# Reshaping an antibody against ferredoxin:thioredoxin reductase

The starting design is an antibody Fv whose VH and VL domains straddle a surface loop of ferredoxin:thioredoxin reductase from Spirochaetaceae.

Target: MKQRTVEETQHFIDKAARHYGWVPVGDAQFRQRIAQGLTDNVNRYGYYLCPCRDGEGLRQEDRDIICPCTYAAPDIADYGQCFCGLFLSPEKSREGGDVSQIPERRPLER

Starting design: VH: EVQLQQSGAELVKAGASVKLSCPASGLKSDSLGIHWVKQRPEQGLEWIGRIVIEKGITKFDPKFQGKATITADTSSNTAYLQLSSLTSEDTAVYYCARRTSSALIYWGQGTTLTVSS VL: DIQMTQSSSSFSVSLGDRVTITCKATEDIFFGHAWYQQKPGSAPRLLISGNGALSTGVPSRFSGSGSGKDYTLSITSLQTEDVATYYCQQRDFGMYTFGGGTKLEIK

The predicted pose of the binder on its target:
């Protein structure tokens, strides 16, 4: 299979944000860290596994944390950002776009 | 319920290798994600590494690269830690642990390794 | 690599005390921190994970807080069974790092 580049992942991030009406985080260094983690994971596992959580390495078990994760929309609605801080609401982006830790919405025991 | 039943204590001569086992039961899936943690006598916890069982993908703390090898057997749901070129610094209790979404919640009872000269 | 430092290796405590254990990271932690309790002869026990969620069966007198580089574990009204060693831990980007531990000792 062809190896994905971090540049291709950056395009994926932009396309996903556009599709959902979100804005990617503005801090370029932070965005690059997340994008590299996603790139490593897609090349390792075959899907954009969340780099901010450990997955099982099986698509079926990891479905809820394939980027954008199933928790992103409610987290953005509640906090203006997703758990990883990669995607922001337009409002949070206009307010400066600083990311912070937010509560983990994924159940502790699955 | 998840249970991690580690192999029994080992007494091994310096310079040799040892392979510790961590059979798991009660898992919710066929995947076996296992972490290994070292604790020397009267000292703190050190993360060695982990394995994502189905793909055989490992990750290690840099200070254990070359020392530790982590493998797994999905048919028996068993993870293994192999330590090579043993020295007195390797005398420790070795725990296996399985995480949930955010933390190491299921721990084995530990295997005591004693390295003799 | 993010290193975790617990500046106090031990505290002398009395029953009923409010105890605060601190942990400092060398870099901001964004995605995962946890606290573990360990008694002699036993495996560590998870107390707190995520952004302060208590593990099953952990008494409510335990709480965790913090952000960025600075994290705390608090025990209100210390009880006999709380005398143990406590470890903080981070797991950003799949790398797990423990603090050096803080042992509680009865005065």

Numbering runs sequentially along each chain. Antibody residues carry a VH or VL label, and unlabelled residues belong to the target.

The central loop runs from Pro51 to Leu58. Its Asp54 forms salt bridges with VH Arg50 and VH Arg99, while Glu56 pairs with VH Arg98. VL Phe31 and VL Phe93 cover a largely nonpolar patch around Ile34, Pro51, Cys52 and Phe83, and CDR-H3 reaches the target's tail at Leu108. All structures and outcomes here are computed predictions, with no experiments to back them.

Each round starts from the best design so far, and its replacements carry forward only if they improve on it.

## Round 1: VL leucine 54 to aspartate

VL Leu54, in CDR-L2, has no lasting contact with the target. With aspartate there, predicted binding is essentially unchanged. The new side chain only grazes Leu108, so it probably lies too far out to matter much.

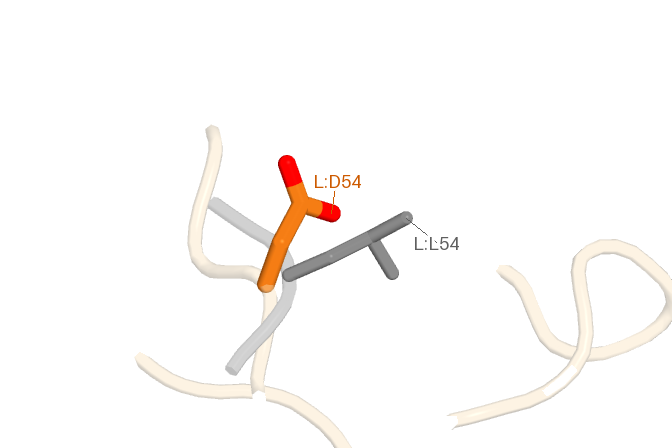
VL leucine 54 to aspartate, with the old side chain gray and the new one orange; target residues, blue in other close-ups, are too distant to appear. Each close-up shows one of several predicted models, with close polar atoms joined by dashes; the text follows the consensus of the predictions, so the two can differ.

## Round 2: VH threonine 100 to isoleucine

In CDR-H3, VH Thr100 hydrogen-bonds to the Leu108 backbone and rests against Leu108 and Glu109. The replacement leaves predicted affinity about level. Isoleucine lacks the hydroxyl and only brushes those residues, while VH Ser101 trades a backbone hydrogen bond with Leu108 for packing. These tail contacts may contribute little here.

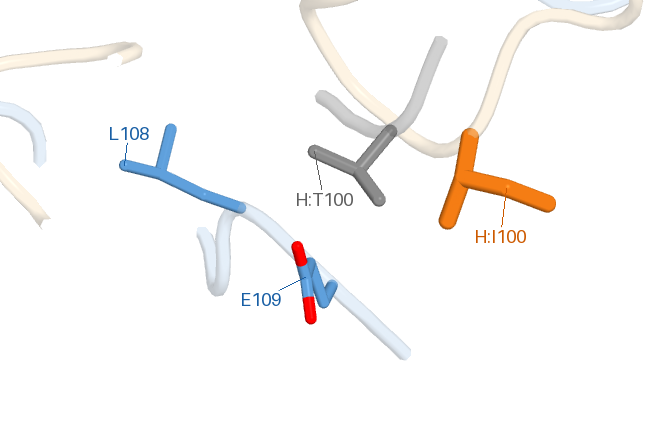
VH threonine 100 to isoleucine, beside target Leu108 and Glu109.

## Round 3: VH arginine 99 to lysine

Besides its salt bridge to Asp54, VH Arg99 in CDR-H3 hydrogen-bonds to the backbone of Asp54 and Gly55. It also sits near another positive charge, Arg106.

The result is a predicted gain, and lysine stays. It keeps the backbone bonds, shifts the salt bridge to Glu56 and is no longer close to Arg106. Relief of that repulsion may explain the improvement, which comes despite lost hydrogen bonds to the tail.

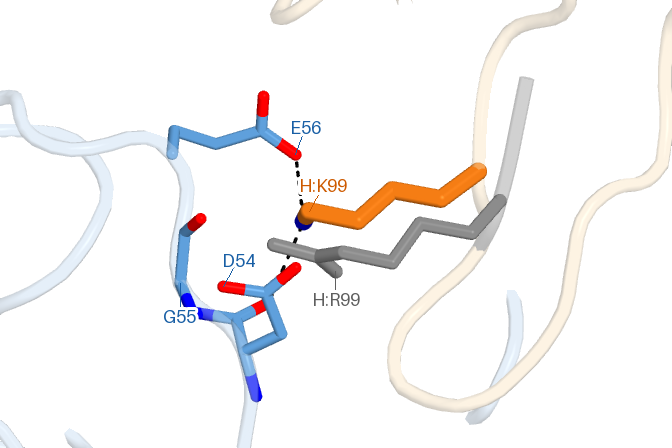
VH arginine 99 to lysine, with target Asp54, Gly55 and Glu56.

## Round 4: VH threonine 100 to isoleucine; VL arginine 91 to phenylalanine

By now VH Thr100 only skims Leu108, and VL Arg91 in CDR-L3 leans on Asp54. Predicted affinity increases greatly, and both replacements carry forward.

The isoleucine settles against Leu108, the phenylalanine lies along Cys52, Arg53 and Asp54, and VL Asp92 gains a salt bridge to Arg33. An uncharged ring plausibly suits the surroundings of Arg53 better than another arginine. Since isoleucine alone is neutral in round 2, phenylalanine seems the likelier contributor, though the background has changed and the two may cooperate.

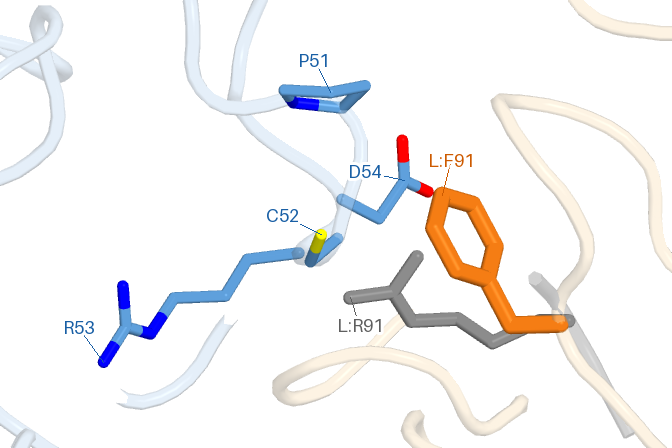
VL arginine 91 to phenylalanine, along target Pro51 to Asp54.

## Round 5: VH lysine 55 to asparagine; VL phenylalanine 30 to leucine and phenylalanine 31 to tryptophan

VH Lys55 in CDR-H2 touches Leu58. In CDR-L1, VL Phe30 meets the target's own Phe30 and Val99 to Gln101, while VL Phe31 rests on Cys52.

The new design is expected to be a stronger binder and becomes the best design so far. Asparagine hydrogen-bonds to the Gly57 backbone, and leucine preserves most of its predecessor's contacts. Tryptophan spreads across target Phe30, Ile34, Cys52, Phe83 and Cys84 and bonds to the Phe83 backbone. Fuller coverage of this patch may help, but the three effects cannot be separated.

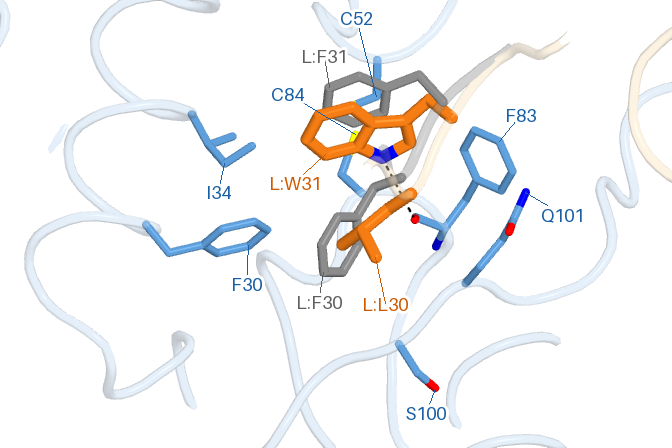
VL phenylalanine 30 to leucine and phenylalanine 31 to tryptophan, near target Phe30, Ile34, Cys52, Phe83 and Gln101.

## Round 6: VH glycine 33 to glutamate; VL isoleucine 29 to leucine, phenylalanine 91 to arginine and phenylalanine 93 to proline

VH Gly33 in CDR-H1 lightly touches Glu56, as VL Ile29 in CDR-L1 does Gln101. VL Phe91 lines Cys52 to Asp54, and VL Phe93 covers Arg33, Ile34 and Pro51.

The predicted loss is large. No reliable binding arrangement emerges, so new contacts cannot be described. Removing both rings and placing an acid near Glu56 are possible causes.

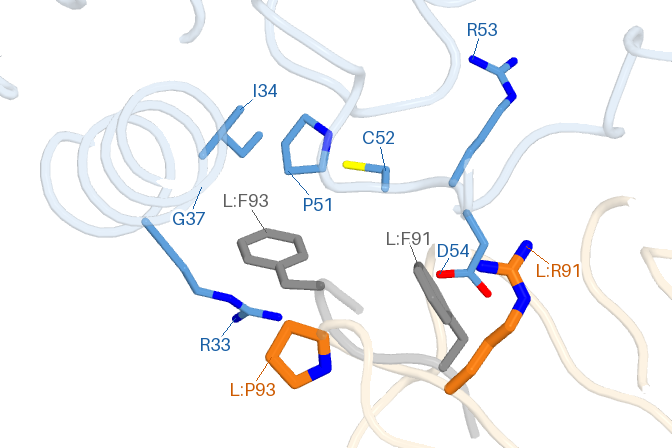
VL phenylalanine 91 to arginine and phenylalanine 93 to proline, with target Arg33, Ile34 and Pro51 to Asp54.

## Round 7: VH serine 102 to asparagine

VH Ser102 in CDR-H3 hydrogen-bonds to the Asp54 backbone. Predicted binding is stronger with asparagine, which is kept. It bonds to the backbone of both Cys52 and Asp54, suggesting that the longer amide has the reach to bridge this stretch.

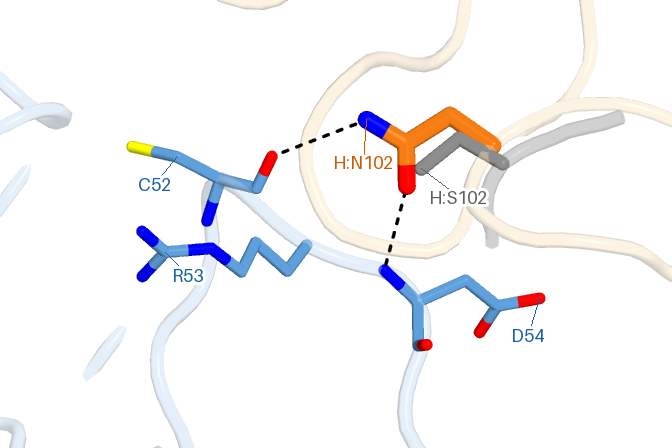
VH serine 102 to asparagine, facing target Cys52, Arg53 and Asp54.

## Round 8: VH leucine 32 to glycine and serine 101 to tyrosine; VL phenylalanine 91 to proline

VH Leu32 in CDR-H1 grazes Glu56, Leu58 and Glu61, and VH Ser101 grazes Asp54 and Leu108. VL Phe91 lies against the central loop.

The predicted effect is strongly negative. Tyrosine engages Arg106 to Leu108 and the glycine backbone bonds to Glu56, but proline makes no lasting contact, and VH Asn102 loses its bond to Cys52. Extra contact with the tail apparently cannot make up for a disrupted centre.

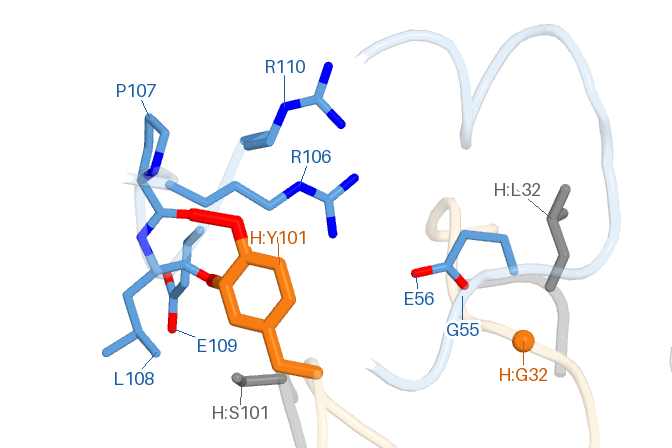
VH serine 101 to tyrosine and leucine 32 to glycine, with target Gly55, Glu56 and Arg106 to Arg110.

## Round 9: VH serine 29 to proline and asparagine 102 to threonine; VL phenylalanine 91 to tyrosine and glycine 94 to serine

VH Ser29 in CDR-H1 just reaches Glu61, and VL Gly94 in CDR-L3 just reaches Pro51. VH Asn102 and VL Phe91 hold the stretch from Cys52 to Asp54.

Predicted affinity decreases. Tyrosine packs as phenylalanine does, and neither proline nor serine stays in contact. Threonine touches Arg53 without bridging the backbone, a plausible but unisolated cause.

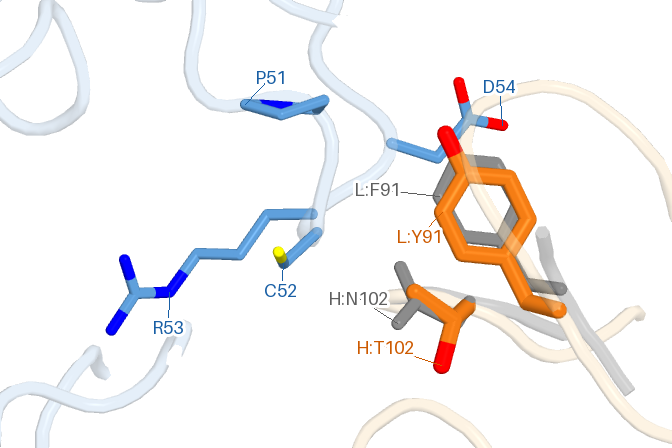
VL phenylalanine 91 to tyrosine and VH asparagine 102 to threonine, around target Pro51 to Asp54.

## Round 10: VH asparagine 102 to tryptophan

Here VH Asn102, the link between Cys52 and Asp54, is replaced alone. The outcome is a predicted loss. Tryptophan keeps the Cys52 bond and presses against Arg53, Phe83 and Glu104, yet gives up the Asp54 bond. Backbone bridging seems to matter more here than added surface.

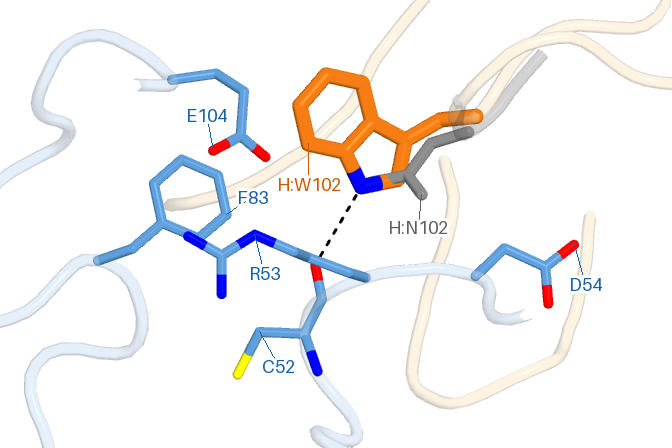
VH asparagine 102 to tryptophan, among target Cys52 to Asp54, Phe83 and Glu104.

## Round 11: VH serine 29 to phenylalanine and serine 101 to alanine; VL leucine 30 to valine and aspartate 92 to asparagine

VH Ser29 skims Glu61, and VH Ser101 skims Asp54 and Leu108. VL Leu30 contacts target Phe30 and Ser100, and VL Asp92 pairs with Arg33.

Predicted binding hardly moves. Phenylalanine finds no steady partner, alanine stays marginal, the valine backbone bonds to Gln101, and asparagine brushes Pro51. Neighbours may be compensating: VL Glu27 takes over the Arg33 salt bridge, and VL Ile29 meets target Phe30 and Val99.

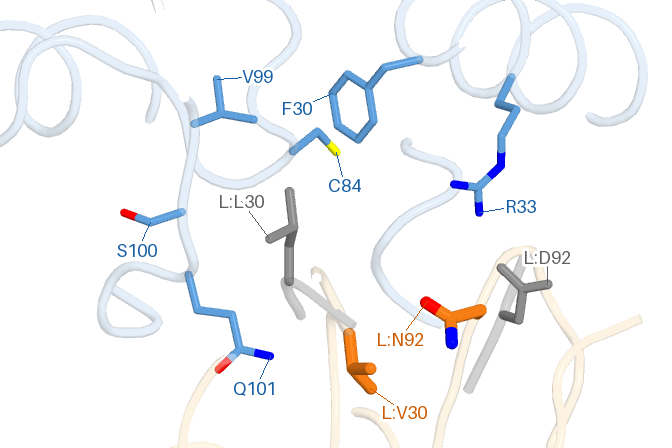
VL leucine 30 to valine and aspartate 92 to asparagine, with target Phe30, Arg33 and Val99 to Gln101.

## Round 12: VH valine 52 to histidine

VH Val52 in CDR-H2 sits against Leu58. The histidine variant is expected to be a weaker binder. It leaves Leu58, contacts Gly57 and hydrogen-bonds to Tyr45 and the Glu56 backbone. Those contacts do not explain the loss, though a larger polar ring may be costly to bury.

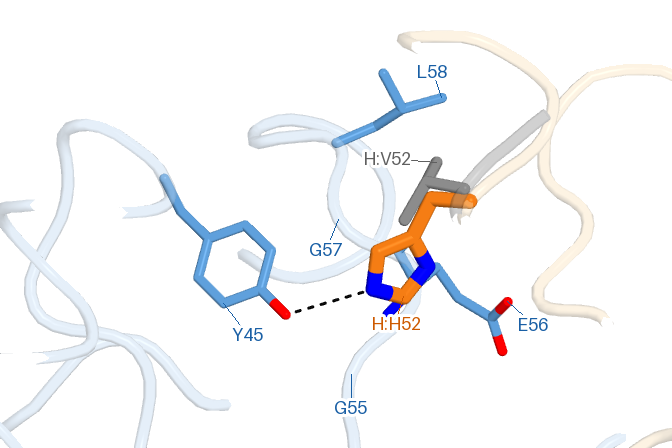
VH valine 52 to histidine, near target Tyr45 and Gly55 to Leu58.

## Round 13: VH serine 31 to lysine and asparagine 102 to aspartate; VL aspartate 92 to tryptophan and tyrosine 96 to leucine

VH Ser31 in CDR-H1 grazes Glu56, and VH Asn102 bridges Cys52 and Asp54. In CDR-L3, VL Asp92 pairs with Arg33, while VL Tyr96 packs against and hydrogen-bonds to Asp54.

Predicted binding is far weaker. Tryptophan scarcely reaches Arg33, and the other new residues lose steady contact. Aspartate cannot donate hydrogen bonds as asparagine does, and leucine lacks tyrosine's hydroxyl, so a looser hold around Asp54 probably contributes.

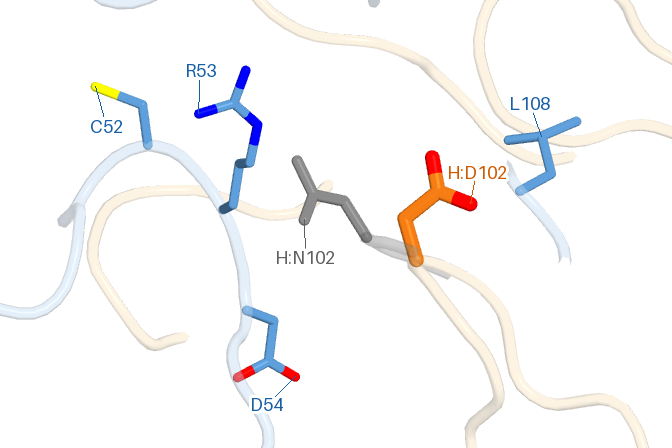
VH asparagine 102 to aspartate, with target Cys52 to Asp54 and Leu108.

## Round 14: VH aspartate 30 to glutamine; VL asparagine 51 to leucine and phenylalanine 91 to arginine

VH Asp30 in CDR-H1 brushes Glu61, VL Asn51 in CDR-L2 hydrogen-bonds to Gln101, and VL Phe91 covers Cys52 to Asp54.

A large predicted loss follows. Glutamine meets Glu61, and leucine exchanges the hydrogen bond for packing along Gln101 to Pro103. Arginine bonds to the Cys52 backbone while VH Asn102 stops doing so. Competition there, or positive charge beside Arg53, could be responsible, although the other replacements may share the cost.

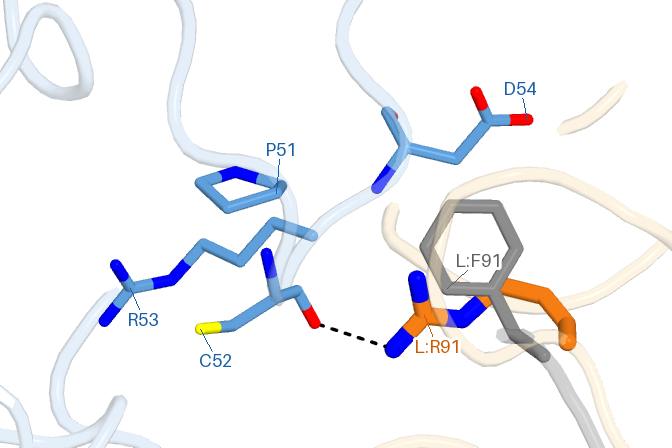
VL phenylalanine 91 to arginine, beside target Pro51 to Asp54.

## Round 15: VH valine 52 to asparagine

VH Val52, resting on Leu58, now becomes a small amide. The predicted effect is negative. Asparagine exchanges that contact for a bond to the Glu56 backbone. Taken with histidine, this hints that the site prefers valine's compact shape, branched close to the backbone.

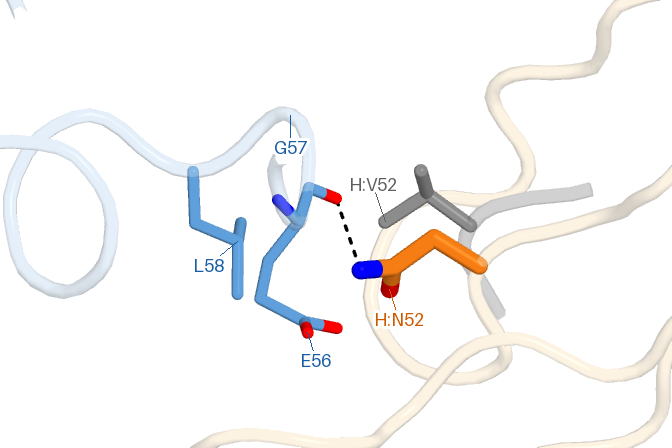
VH valine 52 to asparagine, with target Glu56, Gly57 and Leu58.

## Round 16: VL leucine 30 to isoleucine and tyrosine 96 to phenylalanine

VL Leu30 touches target Phe30 and Ser100, and VL Tyr96 hydrogen-bonds to Asp54. Predicted affinity decreases sharply.

Isoleucine retains leucine's contacts and adds Gln101. Phenylalanine still lies against Asp54 but cannot bond to it, and CDR-H3 loses packing at Gly55 and Leu108. The missing hydroxyl is the likelier cause, since an enclosed carboxylate needs polar partners, but neither replacement is tried alone.

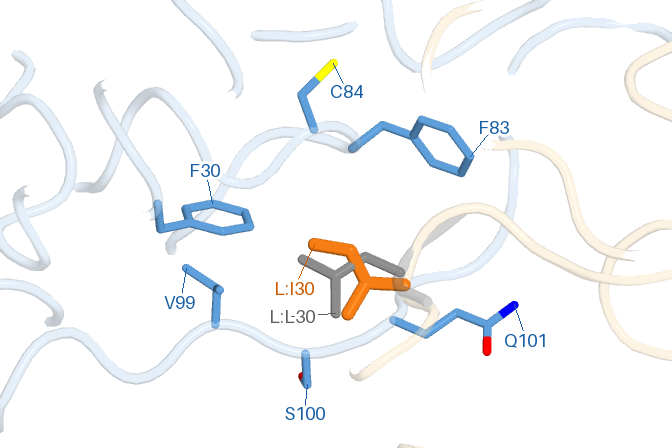
VL leucine 30 to isoleucine, near target Phe30, Phe83, Cys84 and Val99 to Gln101.

## Round 17: VH aspartate 30 to threonine, valine 52 to threonine, lysine 99 to histidine and serine 101 to glycine

VH Asp30 grazes Glu61, VH Val52 rests on Leu58, and VH Ser101 skims Asp54 and Leu108. VH Lys99 contacts Asp54 and Gly55 and forms a salt bridge with Glu56.

Together the replacements give a predicted gain and are kept. VH Thr30 packs against Glu61, perhaps helped by shedding a negative charge. VH Thr52 moves from Leu58 to Gly57 and bonds to the Glu56 backbone while preserving valine's branched shape. Histidine gives up the salt bridge but stays against Asp54 and bonds to the Gly55 backbone, and glycine remains peripheral.

VH Gly33 also gains a bond to Glu56, and VH Arg50 to the backbone of Gly55 and Glu56. This network may explain the gain, with no single replacement demonstrably responsible.

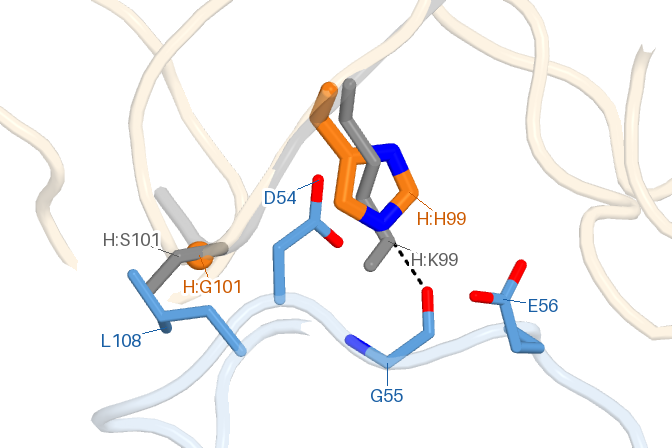
VH lysine 99 to histidine and serine 101 to glycine, with target Asp54 to Glu56 and Leu108.

## What this target wants from a binder

The overall best design combines rounds 3, 4, 5, 7 and 17, and its predicted binding is far stronger than the starting design's.

Final design: VH: EVQLQQSGAELVKAGASVKLSCPASGLKSTSLGIHWVKQRPEQGLEWIGRITIENGITKFDPKFQGKATITADTSSNTAYLQLSSLTSEDTAVYYCARHIGNALIYWGQGTTLTVSS VL: DIQMTQSSSSFSVSLGDRVTITCKATEDILWGHAWYQQKPGSAPRLLISGNGALSTGVPSRFSGSGSGKDYTLSITSLQTEDVATYYCQQFDFGMYTFGGGTKLEIK

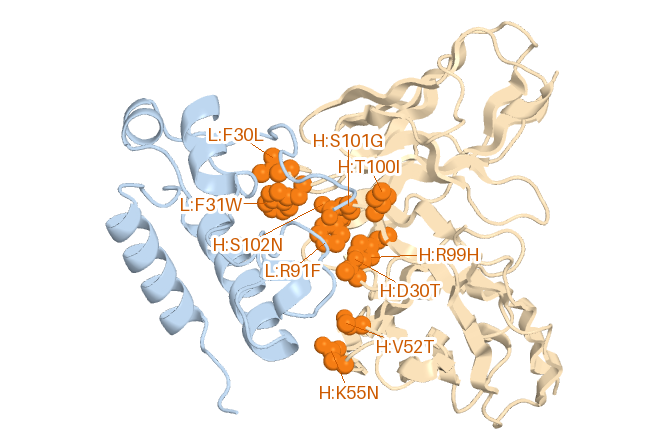
The final complex, with the target pale blue, the binder pale orange and side chains that differ from the start as orange spheres.

The predictions favor a close polar fit to the central loop, including its backbone. That means asparagine at VH 102 to bridge Cys52 and Asp54, tyrosine at VL 96 to offer Asp54 a hydroxyl, and arginines at VH 50 and VH 98 to pair with Asp54 and Glu56. At VH 99, lysine fares better than arginine, and histidine works in combination. VH 52 appears to suit a small branched residue, valine or threonine.

Beside that network, the favored designs use aromatic rings: phenylalanine at VL 91 along Cys52 to Asp54, phenylalanine at VL 93 over Ile34 and Pro51, and tryptophan at VL 31 against Phe83 and Cys84.

The predictions argue against tryptophan at VH 102 and histidine or asparagine at VH 52. With less certainty, because other replacements accompany them, they also disfavor arginine or proline at VL 91, threonine or aspartate at VH 102, and removing the hydroxyl at VL 96. Throughout, they favor preserving the hold on Cys52 to Asp54 over adding contacts at the edges.